Reading mutations in a minibinder against ArsH

The starting design is a 71-residue minibinder that lays its third strand alongside a strand of its target, the arsenical resistance protein ArsH from Streptomyces. All structures and outcomes here are computed from models of the interface, not measured.

Target sequence: MARSPLVVGMGGSLRTPSTSLTALCVAVEGAAEAGADTQVIDLKRLDLPLYTSEQGIPPSARRLADTVQAADALLWSSPTYHGSVSGAFKNAVDWLTLLADRDPSYLSNKPVGMLTTAGGVQGLQAINAMEFIVRSLRGWAVPLVFAVPRSSRVFDGDGRLTDQAVADQLRGLGAEVTRAALQFRAEGTCDYAQERPSGAVLD

Starting design: MRFSVDAIDLSYGGRGSRRRERRRYSLSVVDDGDIVYVTITITDKDTGEEEDQLVIYKKERLPELERLLAQ

Predicted starting complex, target first:
Amino acid sequence: MARSPLVVGMGGSLRTPSTSLTALCVAVEGAAEAGADTQVIDLKRLDLPLYTSEQGIPPSARRLADTVQAADALLWSSPTYHGSVSGAFKNAVDWLTLLADRDPSYLSNKPVGMLTTAGGVQGLQAINAMEFIVRSLRGWAVPLVFAVPRSSRVFDGDGRLTDQAVADQLRGLGAEVTRAALQFRAEGTCDYAQERPSGAVLD
Amino acid sequence: MRFSVDAIDLSYGGRGSRRRERRRYSLSVVDDGDIVYVTITITDKDTGEEEDQLVIYKKERLPELERLLAQ
Repeated sequence: MARSPLVVGMGGSLRTPSTSLTALCVAVEGAAEAGADTQVIDLKRLDLPLYTSEQGIPPSARRLADTVQAADALLWSSPTYHGSVSGAFKNAVDWLTLLADRDPSYLSNKPVGMLTTAGGVQGLQAINAMEFIVRSLRGWAVPLVFAVPRSSRVFDGDGRLTDQAVADQLRGLGAEVTRAALQFRAEGTCDYAQERPSGAVLD
Repeated sequence: MRFSVDAIDLSYGGRGSRRRERRRYSLSVVDDGDIVYVTITITDKDTGEEEDQLVIYKKERLPELERLLAQ
């Protein structure tokens, strides 16, 4: 019997409560409802140091890399800061450099679902930034994305998500990445960059 | 519901065995109807350092997770 796909969420702001973390967890609920194993990487609790190539690998960065490597699909959530992802989110992405030498490398063969939380109109700009990052890391952005409004209609004063239509959409994103993970597994997706013969000789 | 599951405490050689001996796992479960939020706290017995993992499961799968962690 085939094992459940692992869907890993990564995100959240460095605040408590974090609306981006709440939205991430609701999307991950959708993956769980669709039959996935799940894990959530809360960036505040992970407490990554700023990325550097000049020091040993911090335990938190190793945990991030190992968890992301194990995932069959990812869910990404960031607040929208100045038309882009947060610094904390981008720092976590920078540490994914640790996956360069893994097999498969980076995010090869992994669908990625993306969402942001935004107090204004710039949420889609942050999504665009995430999509460029996903492509850069050889991942597969699923077409469904959400820029979740950070408003009192959607989140209460404790940061709980109270708009049922938004919650259903977020759960739908989780289900979508779970379905995509199953499709990638069934097709035997090629690890494009890492499957070239190392011993190939050209005259 | 909270409980603590120690790693297997074996005198048997091997890196995997020694790694499991050095770690304690505990679960904190929040029941949200058909969905459960499970915080797995992993403690290094030698240093006392802790890390957490948050997992979200359908409630019916919680016994499977508990069995996996008890190995």

Binder Leu54 and Ile56 form backbone hydrogen bonds with target Val40 and Thr38, while binder Ile56 and Tyr37 rest against Cys25 and Glu29 on a target helix. Salt bridges join binder Glu51, Asp52 and Arg61 to target Arg63, Arg45 and Asp37, respectively.

The first mutant carries F3A and S4V in the binder's first helix, where neither old residue keeps steady contact with the target. Does the pair improve predicted binding?

Result: Yes, and both mutations are kept. The binder shifts, setting Ala3 against target Arg3 and Val4 against target Asp37, while binder Met1 and Gln53 gain hydrogen bonds. Small nonpolar side chains may let this helix settle closer, though neither mutation can be credited alone.

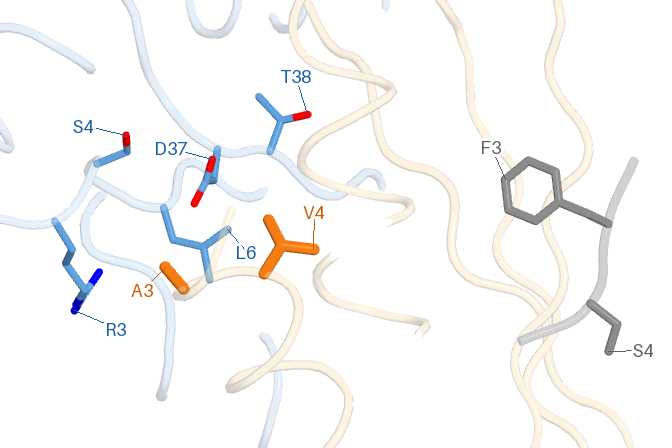
F3A and S4V near target Arg3, Leu6 and Asp37, with the old binder laid onto the new pose, old side chains gray, new ones orange and target residues blue. These views use one predicted model apiece and draw its polar contacts as dashes; a bond that most other predictions lack is treated as absent in the text.

G13E changes a loop glycine with no lasting target contact, and E51Q changes the glutamate paired with target Arg63. Is this mutant predicted to bind worse than the best design so far?

Result: Yes, worse, so it is dropped. Glu13 finds no partner, and Gln51 makes a hydrogen bond to target Arg63 in place of the salt bridge. The binder shifts and loses contacts with target Asp37 and Gln39. The missing charge pair is a plausible cause, but losing the flexible glycine may also matter.

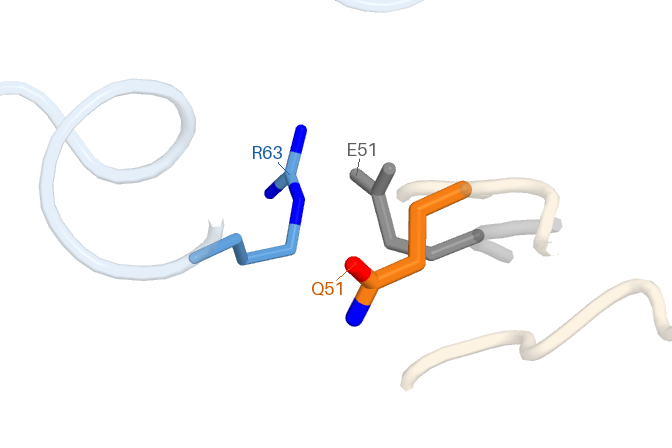
E51Q beside target Arg63.

Y57L replaces a third-strand tyrosine that leans on target Asp37. Would it change how the binder is predicted to bind?

Result: Yes, predicted binding is stronger, and Y57L stays. Leu57 only grazes target Ala32, while binder Ile35 meets target Glu33 and binder Val55 leaves target Gln39. Since leucine adds so little contact itself, removing the bulky ring may help its neighbors fit.

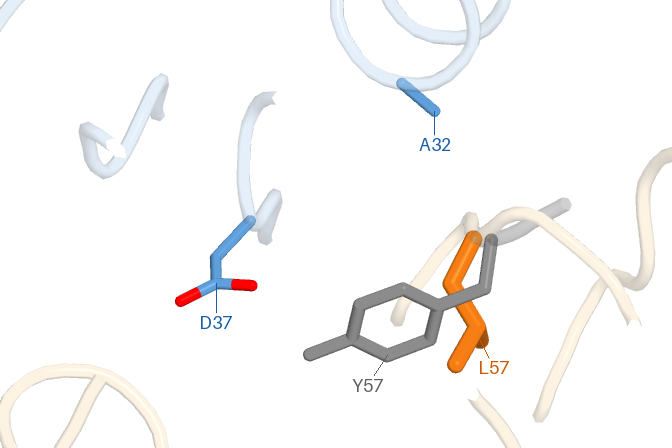
Y57L with target Ala32 and Asp37.

D52E lengthens the aspartate paired with target Arg45, and K58R replaces a lysine lying against target Ala32 and Glu33. Do they improve modelled binding?

Result: No, they are roughly neutral and are not kept. Glu52 retains the salt bridge, and Arg58 touches the same residues as the lysine. Preserving each charge apparently preserves each role.

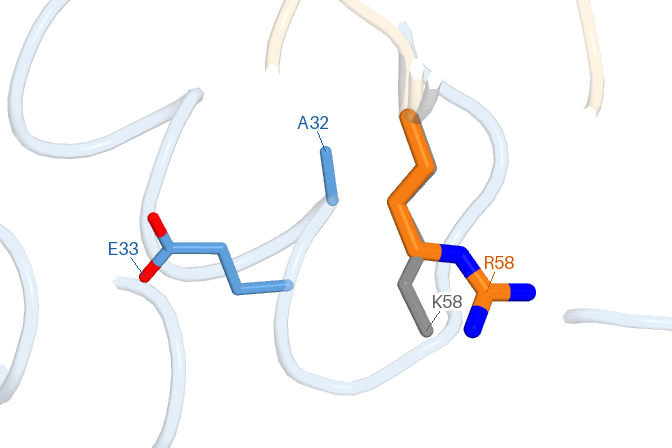
K58R with target Ala32 and Glu33.

M1P and K58P put prolines at binder Met1, whose backbone hydrogen bonds to target Asp37, and Lys58, which lies on target Ala32 and Glu33. Is the mutant's computed binding worse than that of the best design so far?

Result: Yes, far worse, and it is discarded. It cannot be placed reliably on the target, so there are no contacts to read. Proline restricts the backbone and lacks an amide hydrogen, which could disturb the strand at position 58, but either mutation may contribute.

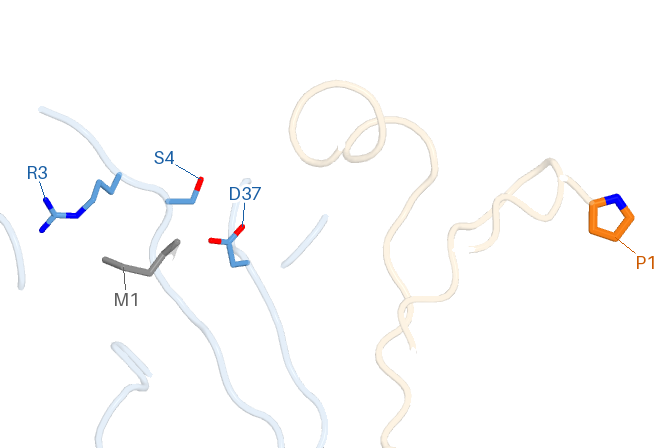
M1P near target Arg3, Ser4 and Asp37, with the mutant laid onto the earlier pose.

Q53V replaces the glutamine hydrogen bonded to target Gln39, and R61D replaces the second-helix arginine paired with target Asp37. Would the binder be expected to bind any differently?

Result: Yes, it is predicted to bind far more weakly, with no dependable placement, and the pair is dropped. Repulsion between binder Asp61 and target Asp37 is a likely reason, although this mutant does not separate the two mutations.

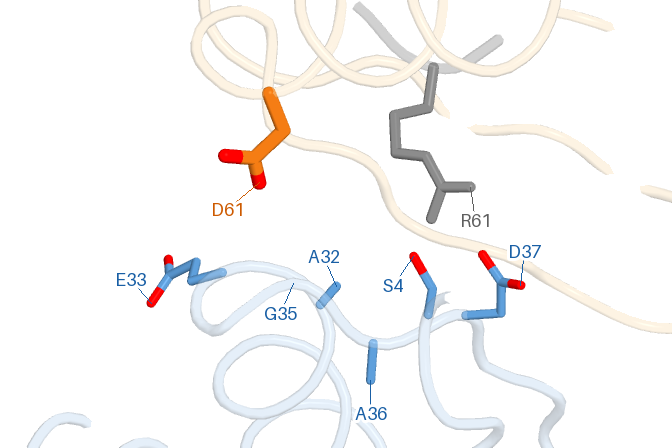
R61D near target Gly35, Ala36 and Asp37, with the mutant laid onto the earlier pose.

M1D alters the residue whose backbone bonds to target Asp37, and V4I enlarges the valine now touching target Leu6 and Asp37. Does this improve predicted binding?

Result: No, it is about even, and neither is kept. Asp1 holds the backbone bond but brings a like charge near target Asp37, and Ile4 touches Asp37 without Leu6. New hydrogen bonds from binder Ala3 and Tyr12 may offset those costs.

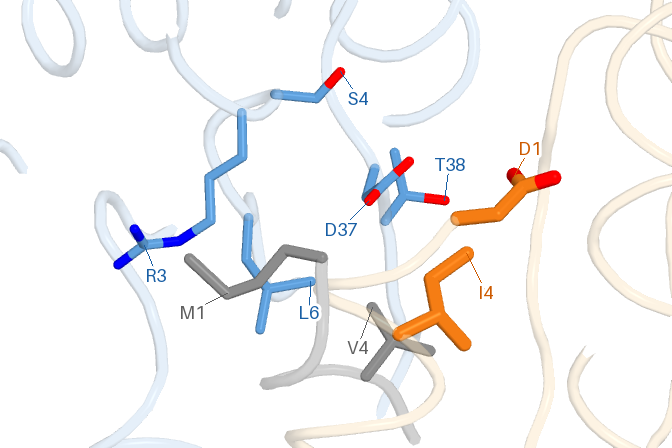
M1D and V4I near target Arg3, Leu6 and Asp37.

S11A removes the hydroxyl from a first-helix serine that has no regular target partner. Is this mutant modelled to bind worse than the best design so far?

Result: No, it is better, and S11A is carried forward. Ala11 only brushes target Arg63, Asp66 and Thr67, but binder Met1 and Ala3 now press on target Asp37, with Ala3 adding a backbone hydrogen bond. Alanine favors helices more than serine does, so it may help by steadying this segment.

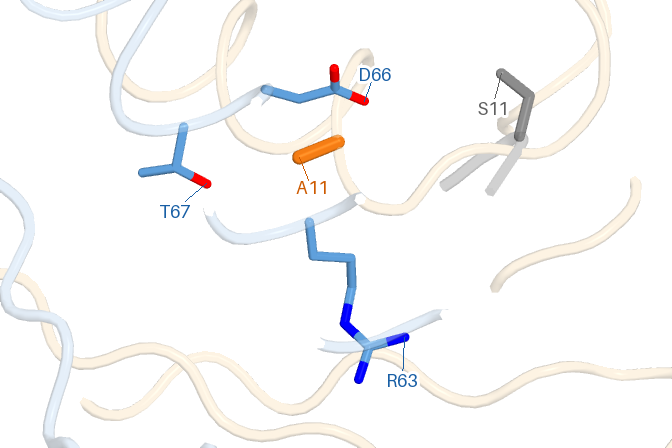
S11A near target Arg63, Asp66 and Thr67, with the old binder laid onto the new pose.

M1N changes the methionine lying against target Asp37, and K58F changes the lysine resting on target Glu33. Would predicted binding be any different?

Result: Yes, it is far weaker, and the mutant is set aside. No trustworthy bound arrangement emerges. An aromatic ring may suit the acidic surface around target Glu33 less than lysine or arginine does, though a cost from M1N cannot be excluded.

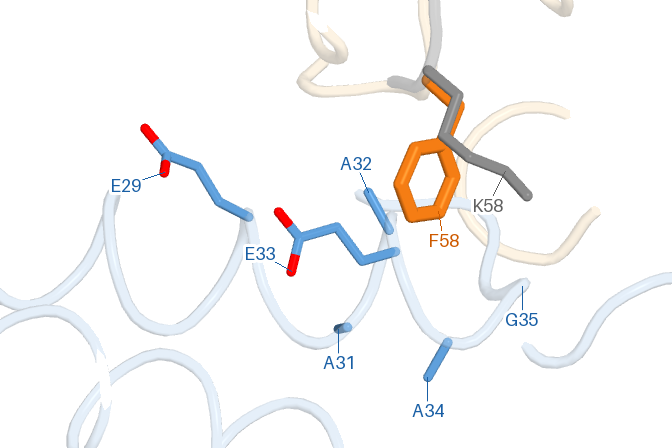
K58F near target Glu29, Ala32 and Glu33, with the mutant laid onto the earlier pose.

D32R reverses the charge of a loop residue with no steady target contact, while Q53V again replaces the glutamine bonded to target Gln39. Does this combination improve computed binding?

Result: Yes, and both are kept. Val53 sits against target Gln39, and binder Leu10 and Ile56 gain contact with target Asp66 and Val40, respectively. Arg32 has no direct partner, though its charge may suit the acidic target helix nearby. The credit cannot be divided, but valine's acceptance here points to R61D as the trouble in the earlier pairing.

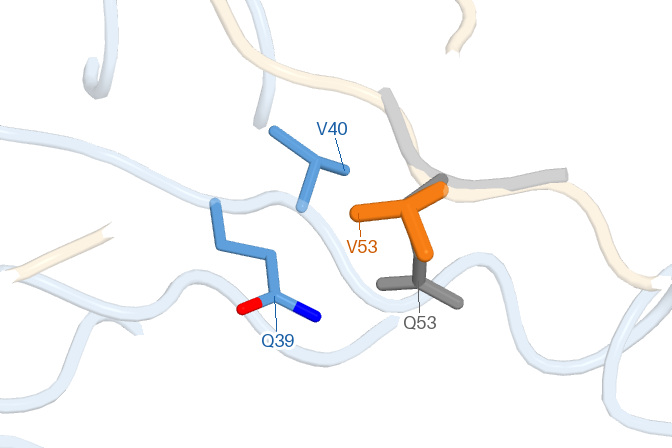
Q53V with target Gln39 and Val40.

R2H replaces a first-helix arginine that just skims target Arg3 and Asp37. Is the mutant predicted to bind worse than the best design so far?

Result: No, they are comparable, and Arg2 stays. Histidine skims the same residues, suggesting that this side chain contributes little.

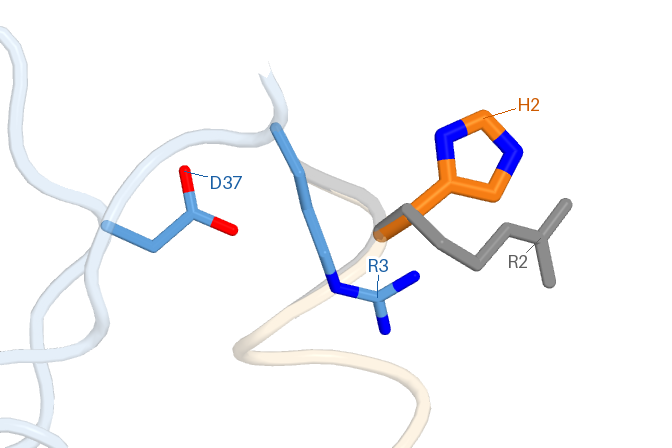
R2H with target Arg3 and Asp37.

R15E reverses the charge of a loop arginine close to target Arg62. Would modelled binding differ?

Result: No, it is essentially unchanged, and Arg15 stays. The like charges no longer meet, but Glu15 forms no lasting contact. The repulsion probably costs little in a loop that can move.

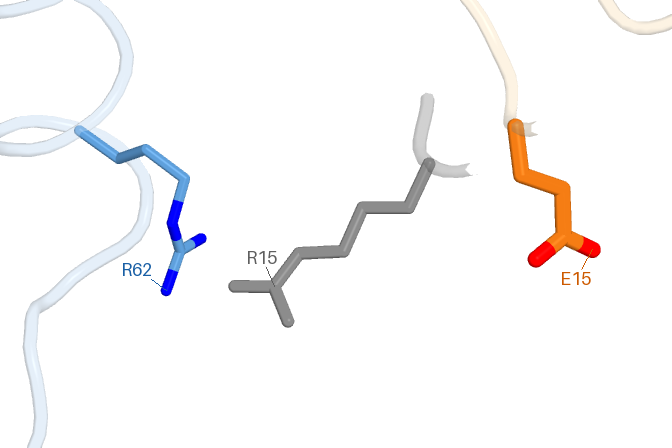
R15E near target Arg62.

E51D shortens the partner of target Arg63, and R61K changes the partner of target Asp37. Do they improve predicted binding?

Result: No, the effect is roughly neutral, and neither is adopted. Asp51 keeps its salt bridge, whereas Lys61 loses the one to target Asp37 and only brushes target Ser4 and Gly35. The bridge from position 61 therefore looks dispensable.

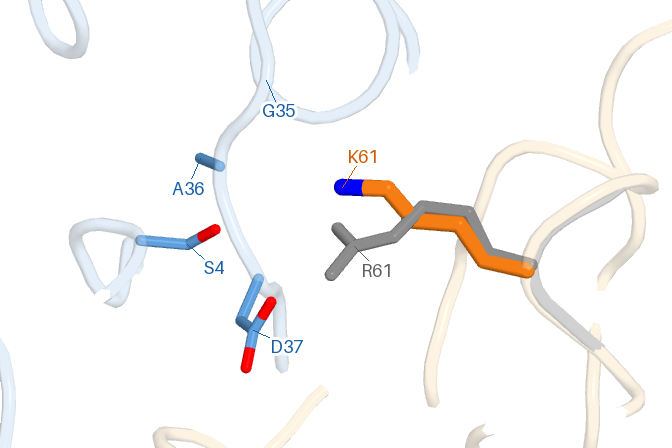
R61K near target Ser4, Gly35 and Asp37.

V53A trims the valine that sits on target Gln39. Is this mutant expected to bind worse than the best design so far?

Result: No, the two are similar, and Val53 remains. Ala53 scarcely reaches target Gln39, so valine's packing is unlikely to explain the earlier gain from D32R with Q53V.

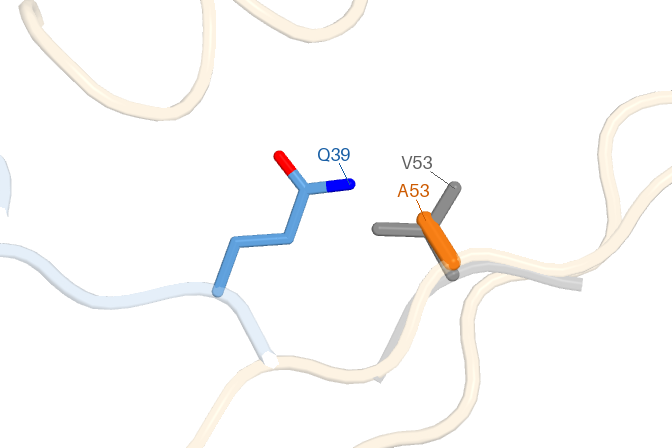
V53A beside target Gln39.

D34N neutralizes a loop aspartate with no steady target partner, and R61Y replaces the arginine bridged to target Asp37. Would they alter predicted binding?

Result: No, hardly at all, and they are not kept. Neither new residue holds a target contact, while binder Lys58 gains a hydrogen bond to the backbone of target Glu33. Losing the positive charge at position 61 seems much easier to tolerate than reversing it.

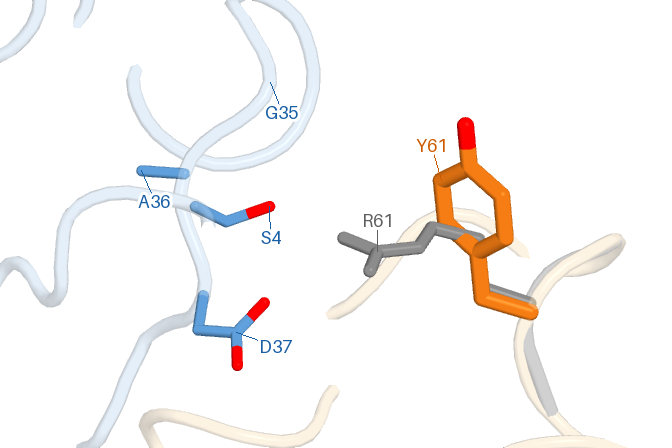
R61Y near target Ser4, Gly35 and Asp37.

The best design overall carries F3A, S4V, S11A, D32R, Q53V and Y57L. It is predicted to bind far better than the start, with a confidently modelled interface.

Final design: MRAVVDAIDLAYGGRGSRRRERRRYSLSVVDRGDIVYVTITITDKDTGEEEDVLVILKKERLPELERLLAQ

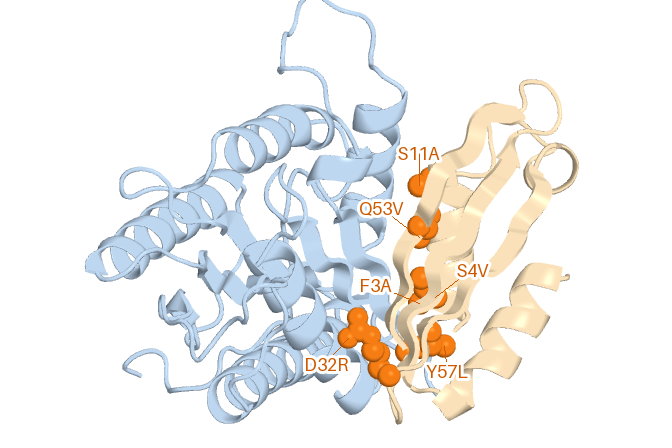
The final complex, with the target pale blue, the binder pale orange and side chains that differ from the start as orange spheres.

The predictions favor a binder that pairs its strand with target Thr38 and Val40 through Leu54 and Ile56, and covers the target helix from Cys25 to Glu33 with Ile35, Tyr37 and Ile56. These binder residues are never varied, so their importance is inferred from contacts. The favored first helix has compact nonpolar residues at positions 3, 4 and 11, with backbone hydrogen bonds from positions 1, 3 and 4 to target Asp37.

Along the binder's third strand, the predictions favor acidic residues at 51 and 52 facing target Arg63 and Arg45, leucine over tyrosine at 57, and lysine or arginine at 58 beside target Glu33. Valine and alanine serve equally at 53 in a binder carrying Arg32. The changes to avoid, each seen only alongside another mutation, are removing the charge at 51, placing proline or phenylalanine at 58, and putting a negative charge at 61 opposite target Asp37.